Researcher: The target is the RadC-like JAB domain-containing protein, with this sequence: MREELVAKRYLCAKIAGPLILEYYLLVSPLAEDLEIYGVKIVERRSGVAAIAPGLTTSGRKILHLIDLLSKGTVTPTSLADIVEDWL

The starting minibinder is: SARTDRIIEIMMPLLKSLAERIFRKAKRDAGTLDAQIALGNRIAENQFADLPDPEVKARAIEVTKQLVKNLFEAHQ

In silico complex, binder last:
């Protein structure tokens, strides 16, 4: 499985302090010409991370999800609930 | 084909996880069993639209639909 950094966000939260959020594409092979994709979110200051592997075989769909996650500044703790309804 | 069977076997954890999510979403979002099944079928068809191999795509859709149907039957 390989991880590819797709987006990075800096949040200046006055109460919680600054957050450094990174959004990774996860890629795993399934067959000769078929890959399965997931997502990983890391908050770099705390080291908190969340992984949702094996979500889709569609590169277009996973990159769209990552774009929505990064623009929405989704944190690791929210990832599981979001991917649950991502259909 | 044997290749398709192998790919579906490897995908089975994905298909099972997907079917459970489809089941929960369809049950929440539609009011009758018929509407829930129809919604689940529509979601399953959309999940694999980008698969290039038509045999794998058709089989992944059919297996997902059957898994969702099994979940509805188990939770009558």

Modeller: All the structures and binding outcomes here are computed, and none is measured.

Researcher: The first candidate is L14F, in binder helix 1, where the leucine rests against target I36. What happens?

Modeller: It is predicted to stabilize the complex and becomes the template, the design that later mutations build on. The phenylalanine keeps target I36 and also reaches L55, T56 and T57, probably because its ring covers surface that leucine cannot. Binder R21 also trades a backbone hydrogen bond with target V83 for one with L55.

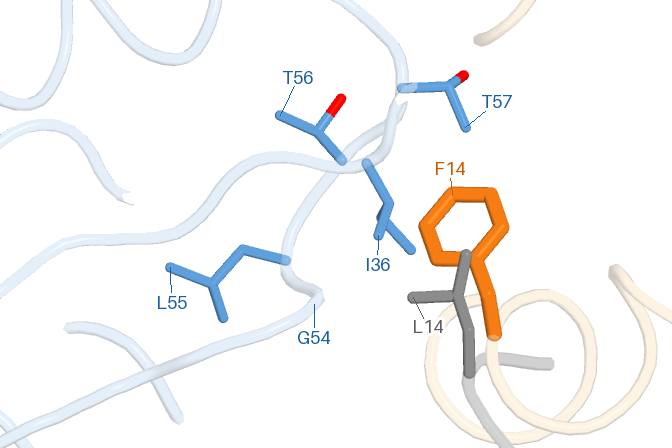
L14F is shown with the old side chain in gray, the new one in orange, and target I36, L55, T56 and T57 in blue. In every panel, a dashed line is a polar contact in that particular model; a bond that most other predictions lack is treated as absent in the text.

Researcher: What about K25Y? That helix 1 lysine lies against target L87.

Modeller: Predicted stability is about the same, so the template stays. Tyrosine also meets target L87, suggesting that either a ring or lysine's hydrocarbon stem can supply this contact.

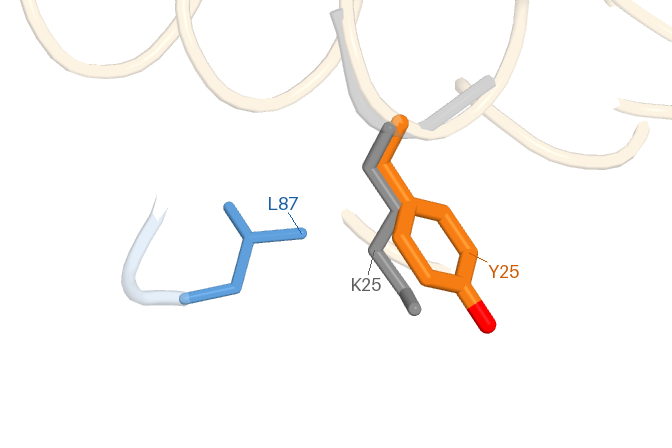
K25Y is shown beside target L87.

Researcher: R24G removes a helix 1 side chain that touches target E84 and hydrogen-bonds to its backbone. How does it fare?

Modeller: It makes little predicted difference and is not kept. Glycine has no lasting target contact, but binder K25 and R28 gain hydrogen bonds to the backbone of target D85 and E84, respectively, which may compensate.

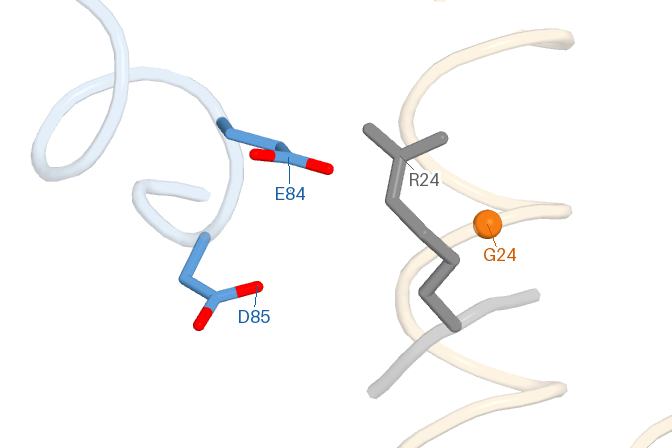
R24G is shown with target E84 and D85.

Researcher: And F14Y, where the phenylalanine contacts target I36, L55, T56 and T57?

Modeller: The complex is predicted to be about as stable, and the template keeps F14. Tyrosine retains target I36, T56 and T57 while exchanging L55 for G54. The ring seems to do the work, with no clear benefit from the hydroxyl.

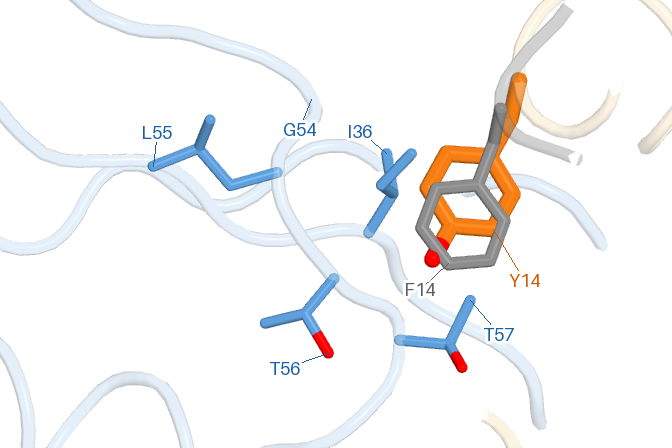
F14Y is shown among target I36, G54, L55, T56 and T57.

Researcher: Binder M11, in helix 1, sits against target L34. What does M11I do?

Modeller: The prediction hardly moves, so methionine stays. Isoleucine touches target L30 as well as L34, but binder I10 loses its own contact with L30, so the hydrophobic packing may simply be redistributed.

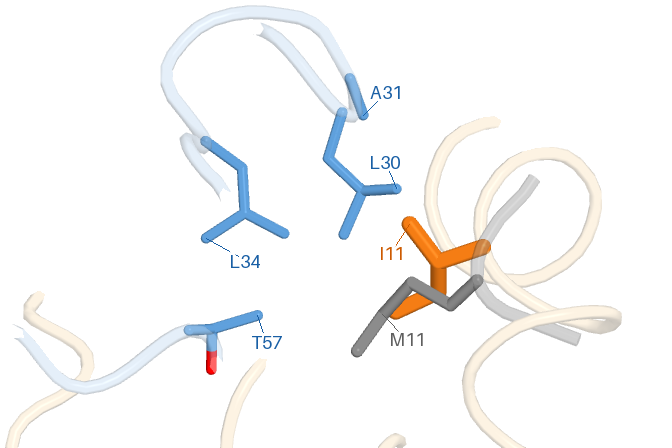
M11I is shown with target L30, A31, L34 and T57.

Researcher: K57R changes a lysine in binder helix 3 that has no persistent contact with the target. What is the result?

Modeller: It is predicted to be neutral and is left out. Arginine does not engage the target either, as seems reasonable for a swap that preserves charge away from the interface.

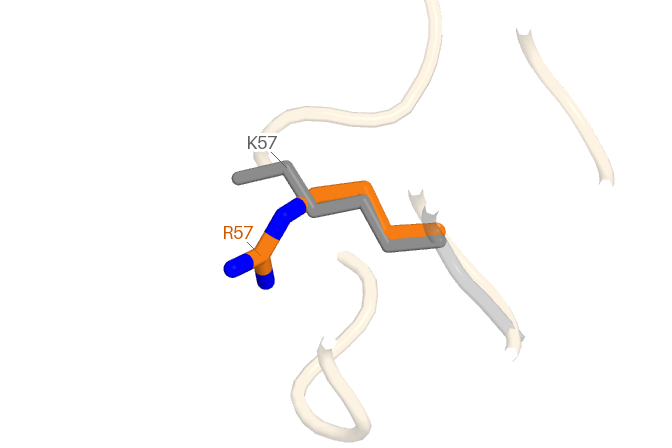
K57R is shown with no target residue near enough to draw.

Researcher: Back in helix 1, binder I10 leans on target L30. How does I10Q compare?

Modeller: This mutation is predicted to stabilize the complex, so the template now carries both L14F and I10Q. Glutamine lies against target A31 and hydrogen-bonds to the backbone of E32. Binder R6 gains a salt bridge to target E32, while binder M11 and F14 take over the contact with target L30. The amide probably suits this target loop because it can pair with a backbone polar group, which isoleucine's side chain cannot do.

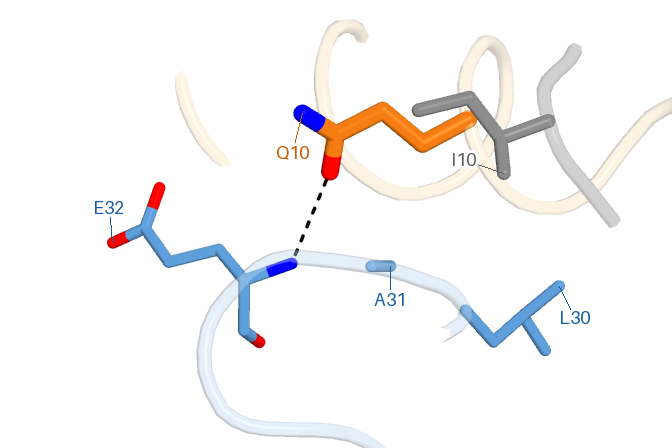
I10Q is shown beside target L30, A31 and E32.

Researcher: In helix 2, binder Q47 only grazes target K61 and L87. What comes of Q47V?

Modeller: It is predicted to destabilize the complex, so glutamine stays. The valine's backbone hydrogen-bonds to target K61, but binder F14 loses target T56 and T57, and binder K25 loses its hydrogen bond to the backbone of target D85. A beta-branched residue may sit poorly in this helix and shift the binder on the target.

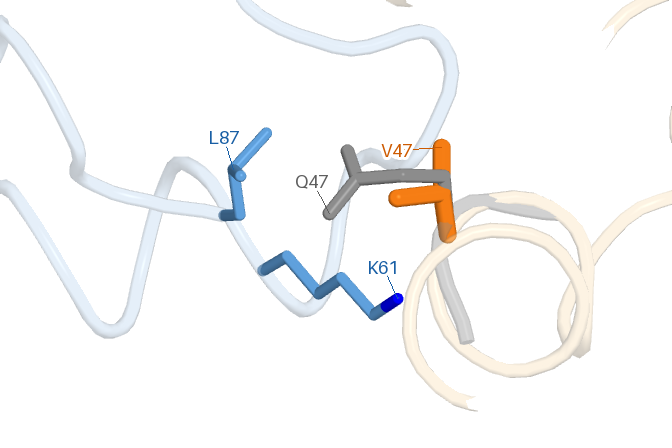
Q47V is shown with target K61 and L87.

Researcher: I43A shortens a helix 2 side chain that nestles against target L87. What follows?

Modeller: Modelled stability holds roughly level, and the template is unchanged. Alanine only brushes target L87, while binder I22 comes into contact with it. Neighboring side chains can apparently share the job of covering that leucine.

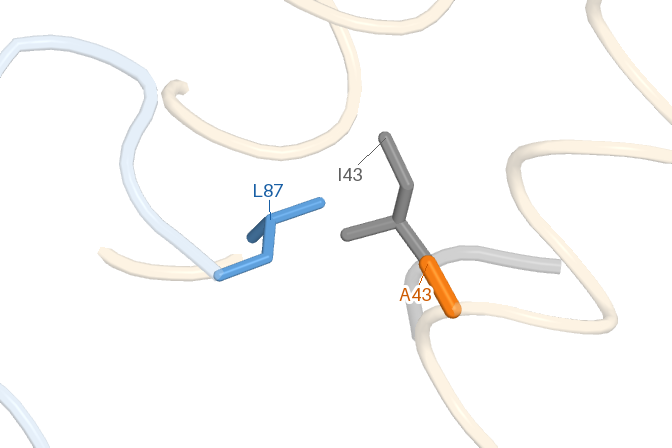
I43A is shown beside target L87.

Researcher: Binder R21, in helix 1, hydrogen-bonds to the backbone of target L55 and lies against L55 and L87. What about R21L?

Modeller: That is predicted to destabilize the complex greatly, and the template keeps arginine. Leucine still meets target L87 but loses L55, and binder F14 comes away from target T56 and T57. Binder Q47 picks up a hydrogen bond to the target L55 backbone, evidently without making up the loss. Arginine's long reach and hydrogen-bonding tip probably anchor the helix to this loop.

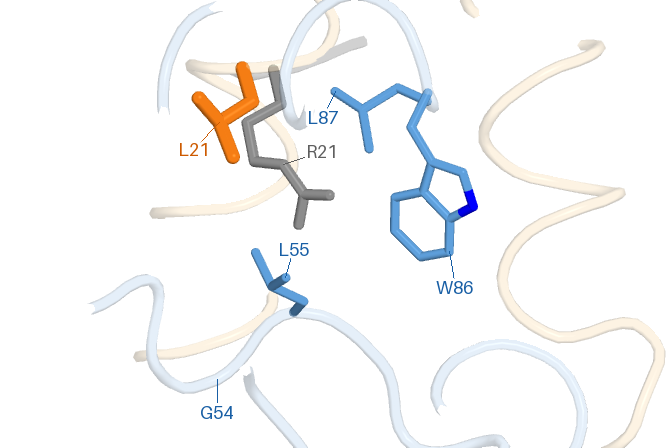
R21L is shown among target G54, L55, W86 and L87.

Researcher: How does F14Y fare in the current template, where the ring touches target L30, I36, L55, T56 and T57?

Modeller: Predicted stability is again similar, and phenylalanine stays. Tyrosine keeps all those partners except target L55, which suggests that this particular contact is dispensable for the ring.

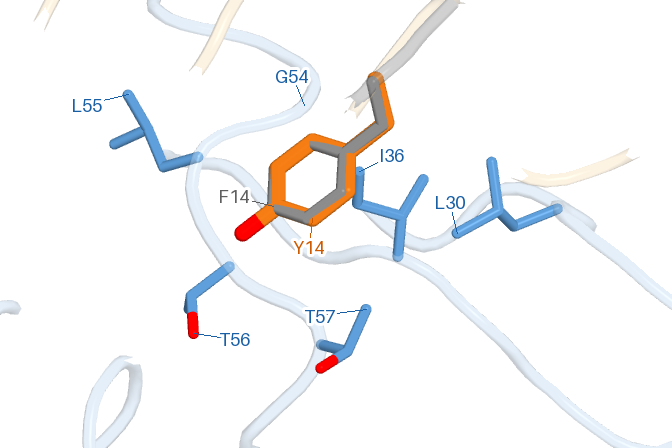
F14Y is shown with target L30, I36, L55, T56 and T57.

Researcher: Near the start of helix 1, binder R3 forms a salt bridge with target E32. What does R3L do?

Modeller: The prediction is a large destabilization of the complex, so it is not kept. Leucine makes only glancing contact with target E32, and the distant binder R28 loses its hydrogen bond to the backbone of target E84. A hydrophobic side chain may be a poor neighbor for the acidic target loop at E32 and D33, though this candidate alone cannot separate that from losing the salt bridge.

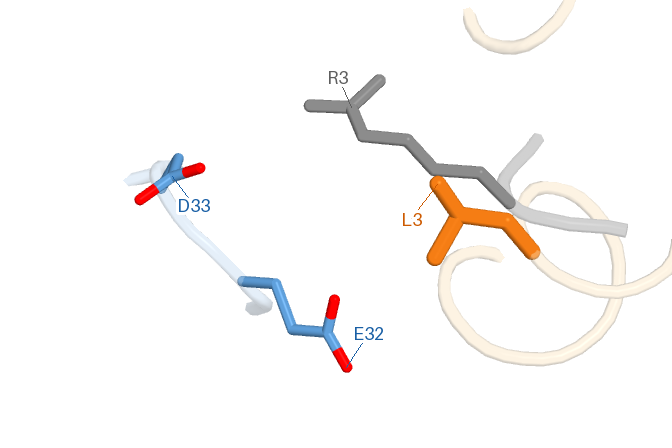
R3L is shown beside target E32 and D33.

Researcher: F14L puts leucine back in place of the ring that spans target L30, I36, L55, T56 and T57. How does it compare?

Modeller: It is predicted to destabilize the complex, and the template retains F14. Leucine reaches only target L30 and I36, and binder R21 loses its hydrogen bond to the target L55 backbone. This mirrors the first candidate and supports the idea that an aromatic ring is needed to reach the loop.

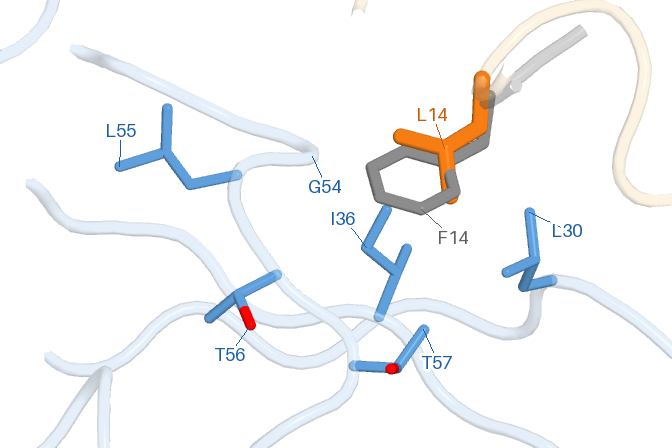
F14L is shown among target L30, I36, L55, T56 and T57.

Researcher: L51, in a binder loop, lightly touches target L34 and T57. And with L51Q?

Modeller: No real change in stability is predicted, so leucine stays. Glutamine just skims target L34, and binder D50 loses its packing against target S58. Position 51 seems too peripheral for this change in polarity to matter much.

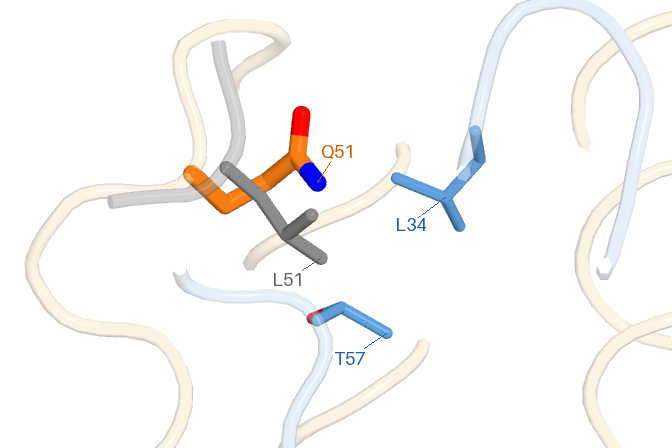
L51Q is shown with target L34 and T57.

Researcher: R3H replaces the arginine that pairs with target E32. What is the outcome?

Modeller: The complex is expected to be about as stable, and the template stays. Histidine has only slight contact with target E32, while binder I7 gains contact with target A31. Since histidine also gives up the salt bridge, that loss alone cannot explain R3L. Polarity may be what counts here, but the contacts do not settle it.

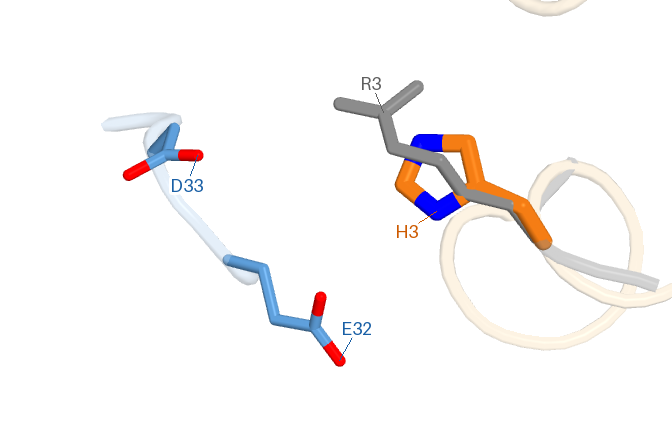
R3H is shown beside target E32 and D33.

Researcher: What about D53N, at a binder loop position with no regular target partner?

Modeller: It comes out neutral in the prediction and is not carried forward. Asparagine also stays clear of the target, so this charge probably matters little to the interface.

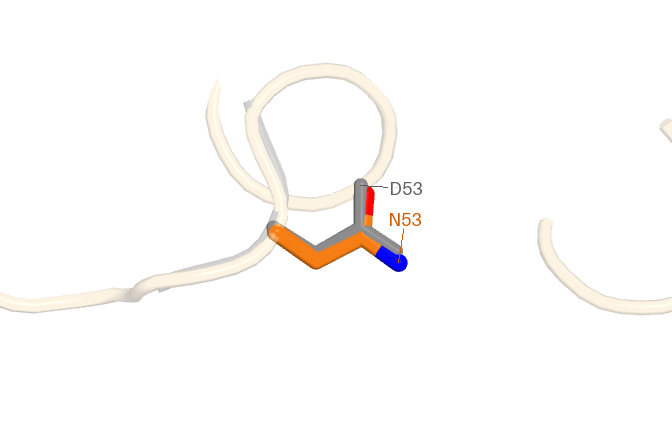
D53N is shown with no target residue close enough to include.

Researcher: Binder R6, in helix 1, also makes a salt bridge to target E32. How does R6Y do?

Modeller: Predicted stability is essentially unchanged, and arginine stays. Tyrosine makes no sustained contact with the target, suggesting that this salt bridge adds little, as is common for ion pairs exposed to water.

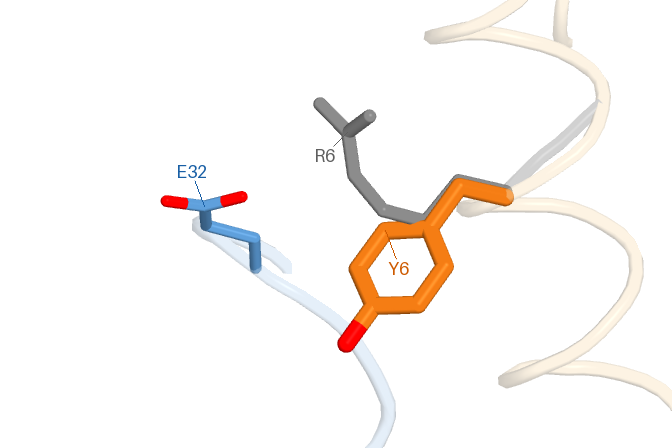
R6Y is shown with target E32.

Researcher: And R6K, which keeps the positive charge of that partner of target E32?

Modeller: It is predicted neither to stabilize nor to destabilize the complex appreciably, so the template stands. Lysine does not hold on to target E32 despite its charge, which again suggests the bridge is optional.

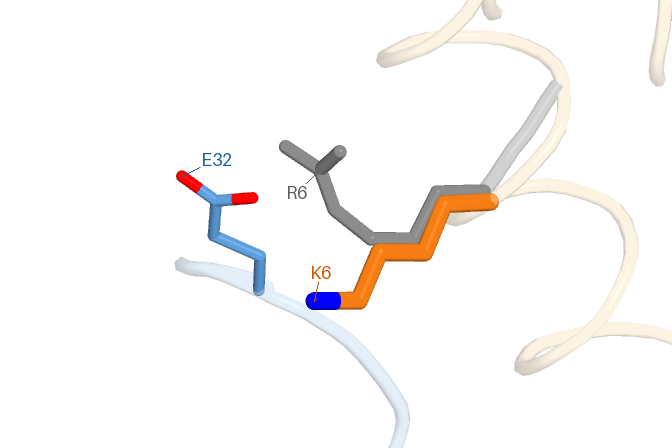
R6K is shown beside target E32.

Researcher: Which candidate ranks best overall?

Modeller: The one carrying L14F and I10Q, which is predicted to form a far more stable complex than the starting design. Its sequence is: SARTDRIIEQMMPFLKSLAERIFRKAKRDAGTLDAQIALGNRIAENQFADLPDPEVKARAIEVTKQLVKNLFEAHQ

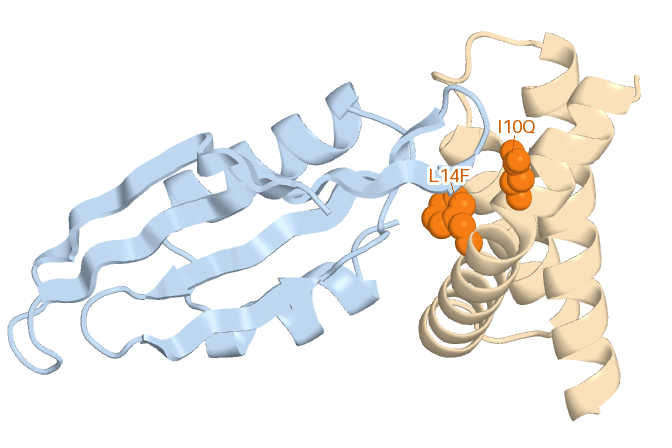
The whole final complex is shown with the target in pale blue, the binder in pale orange, and the side chains from I10Q and L14F as orange spheres.

Researcher: So what does this target want from a binder?

Modeller: The predictions favor an interface carried mainly by binder helix 1. Position 14 does best with an aromatic ring, phenylalanine or tyrosine, reaching from target L30 and I36 to T56 and T57. Binder position 21 favors arginine, which hydrogen-bonds to the target L55 backbone while touching L87. At binder position 10, glutamine offers a hydrogen bond to the target E32 backbone, and binder position 3 appears to need a polar residue, such as arginine or histidine, beside that same acidic loop.

The predictions argue against leucine at binder positions 3, 14 and 21, and against valine at 47. Apart from R3L, those mutations all cost binder position 14 its contact with target T56 and T57, so that packing looks worth protecting even when mutating elsewhere. Binder positions 6, 11, 24, 25, 43, 51, 53 and 57 tolerate the individual mutations described, without a predicted gain. Binder R28 forms modelled salt bridges with target E84 and D85, as binder D50 does with target R60, but no candidate tests how much they contribute.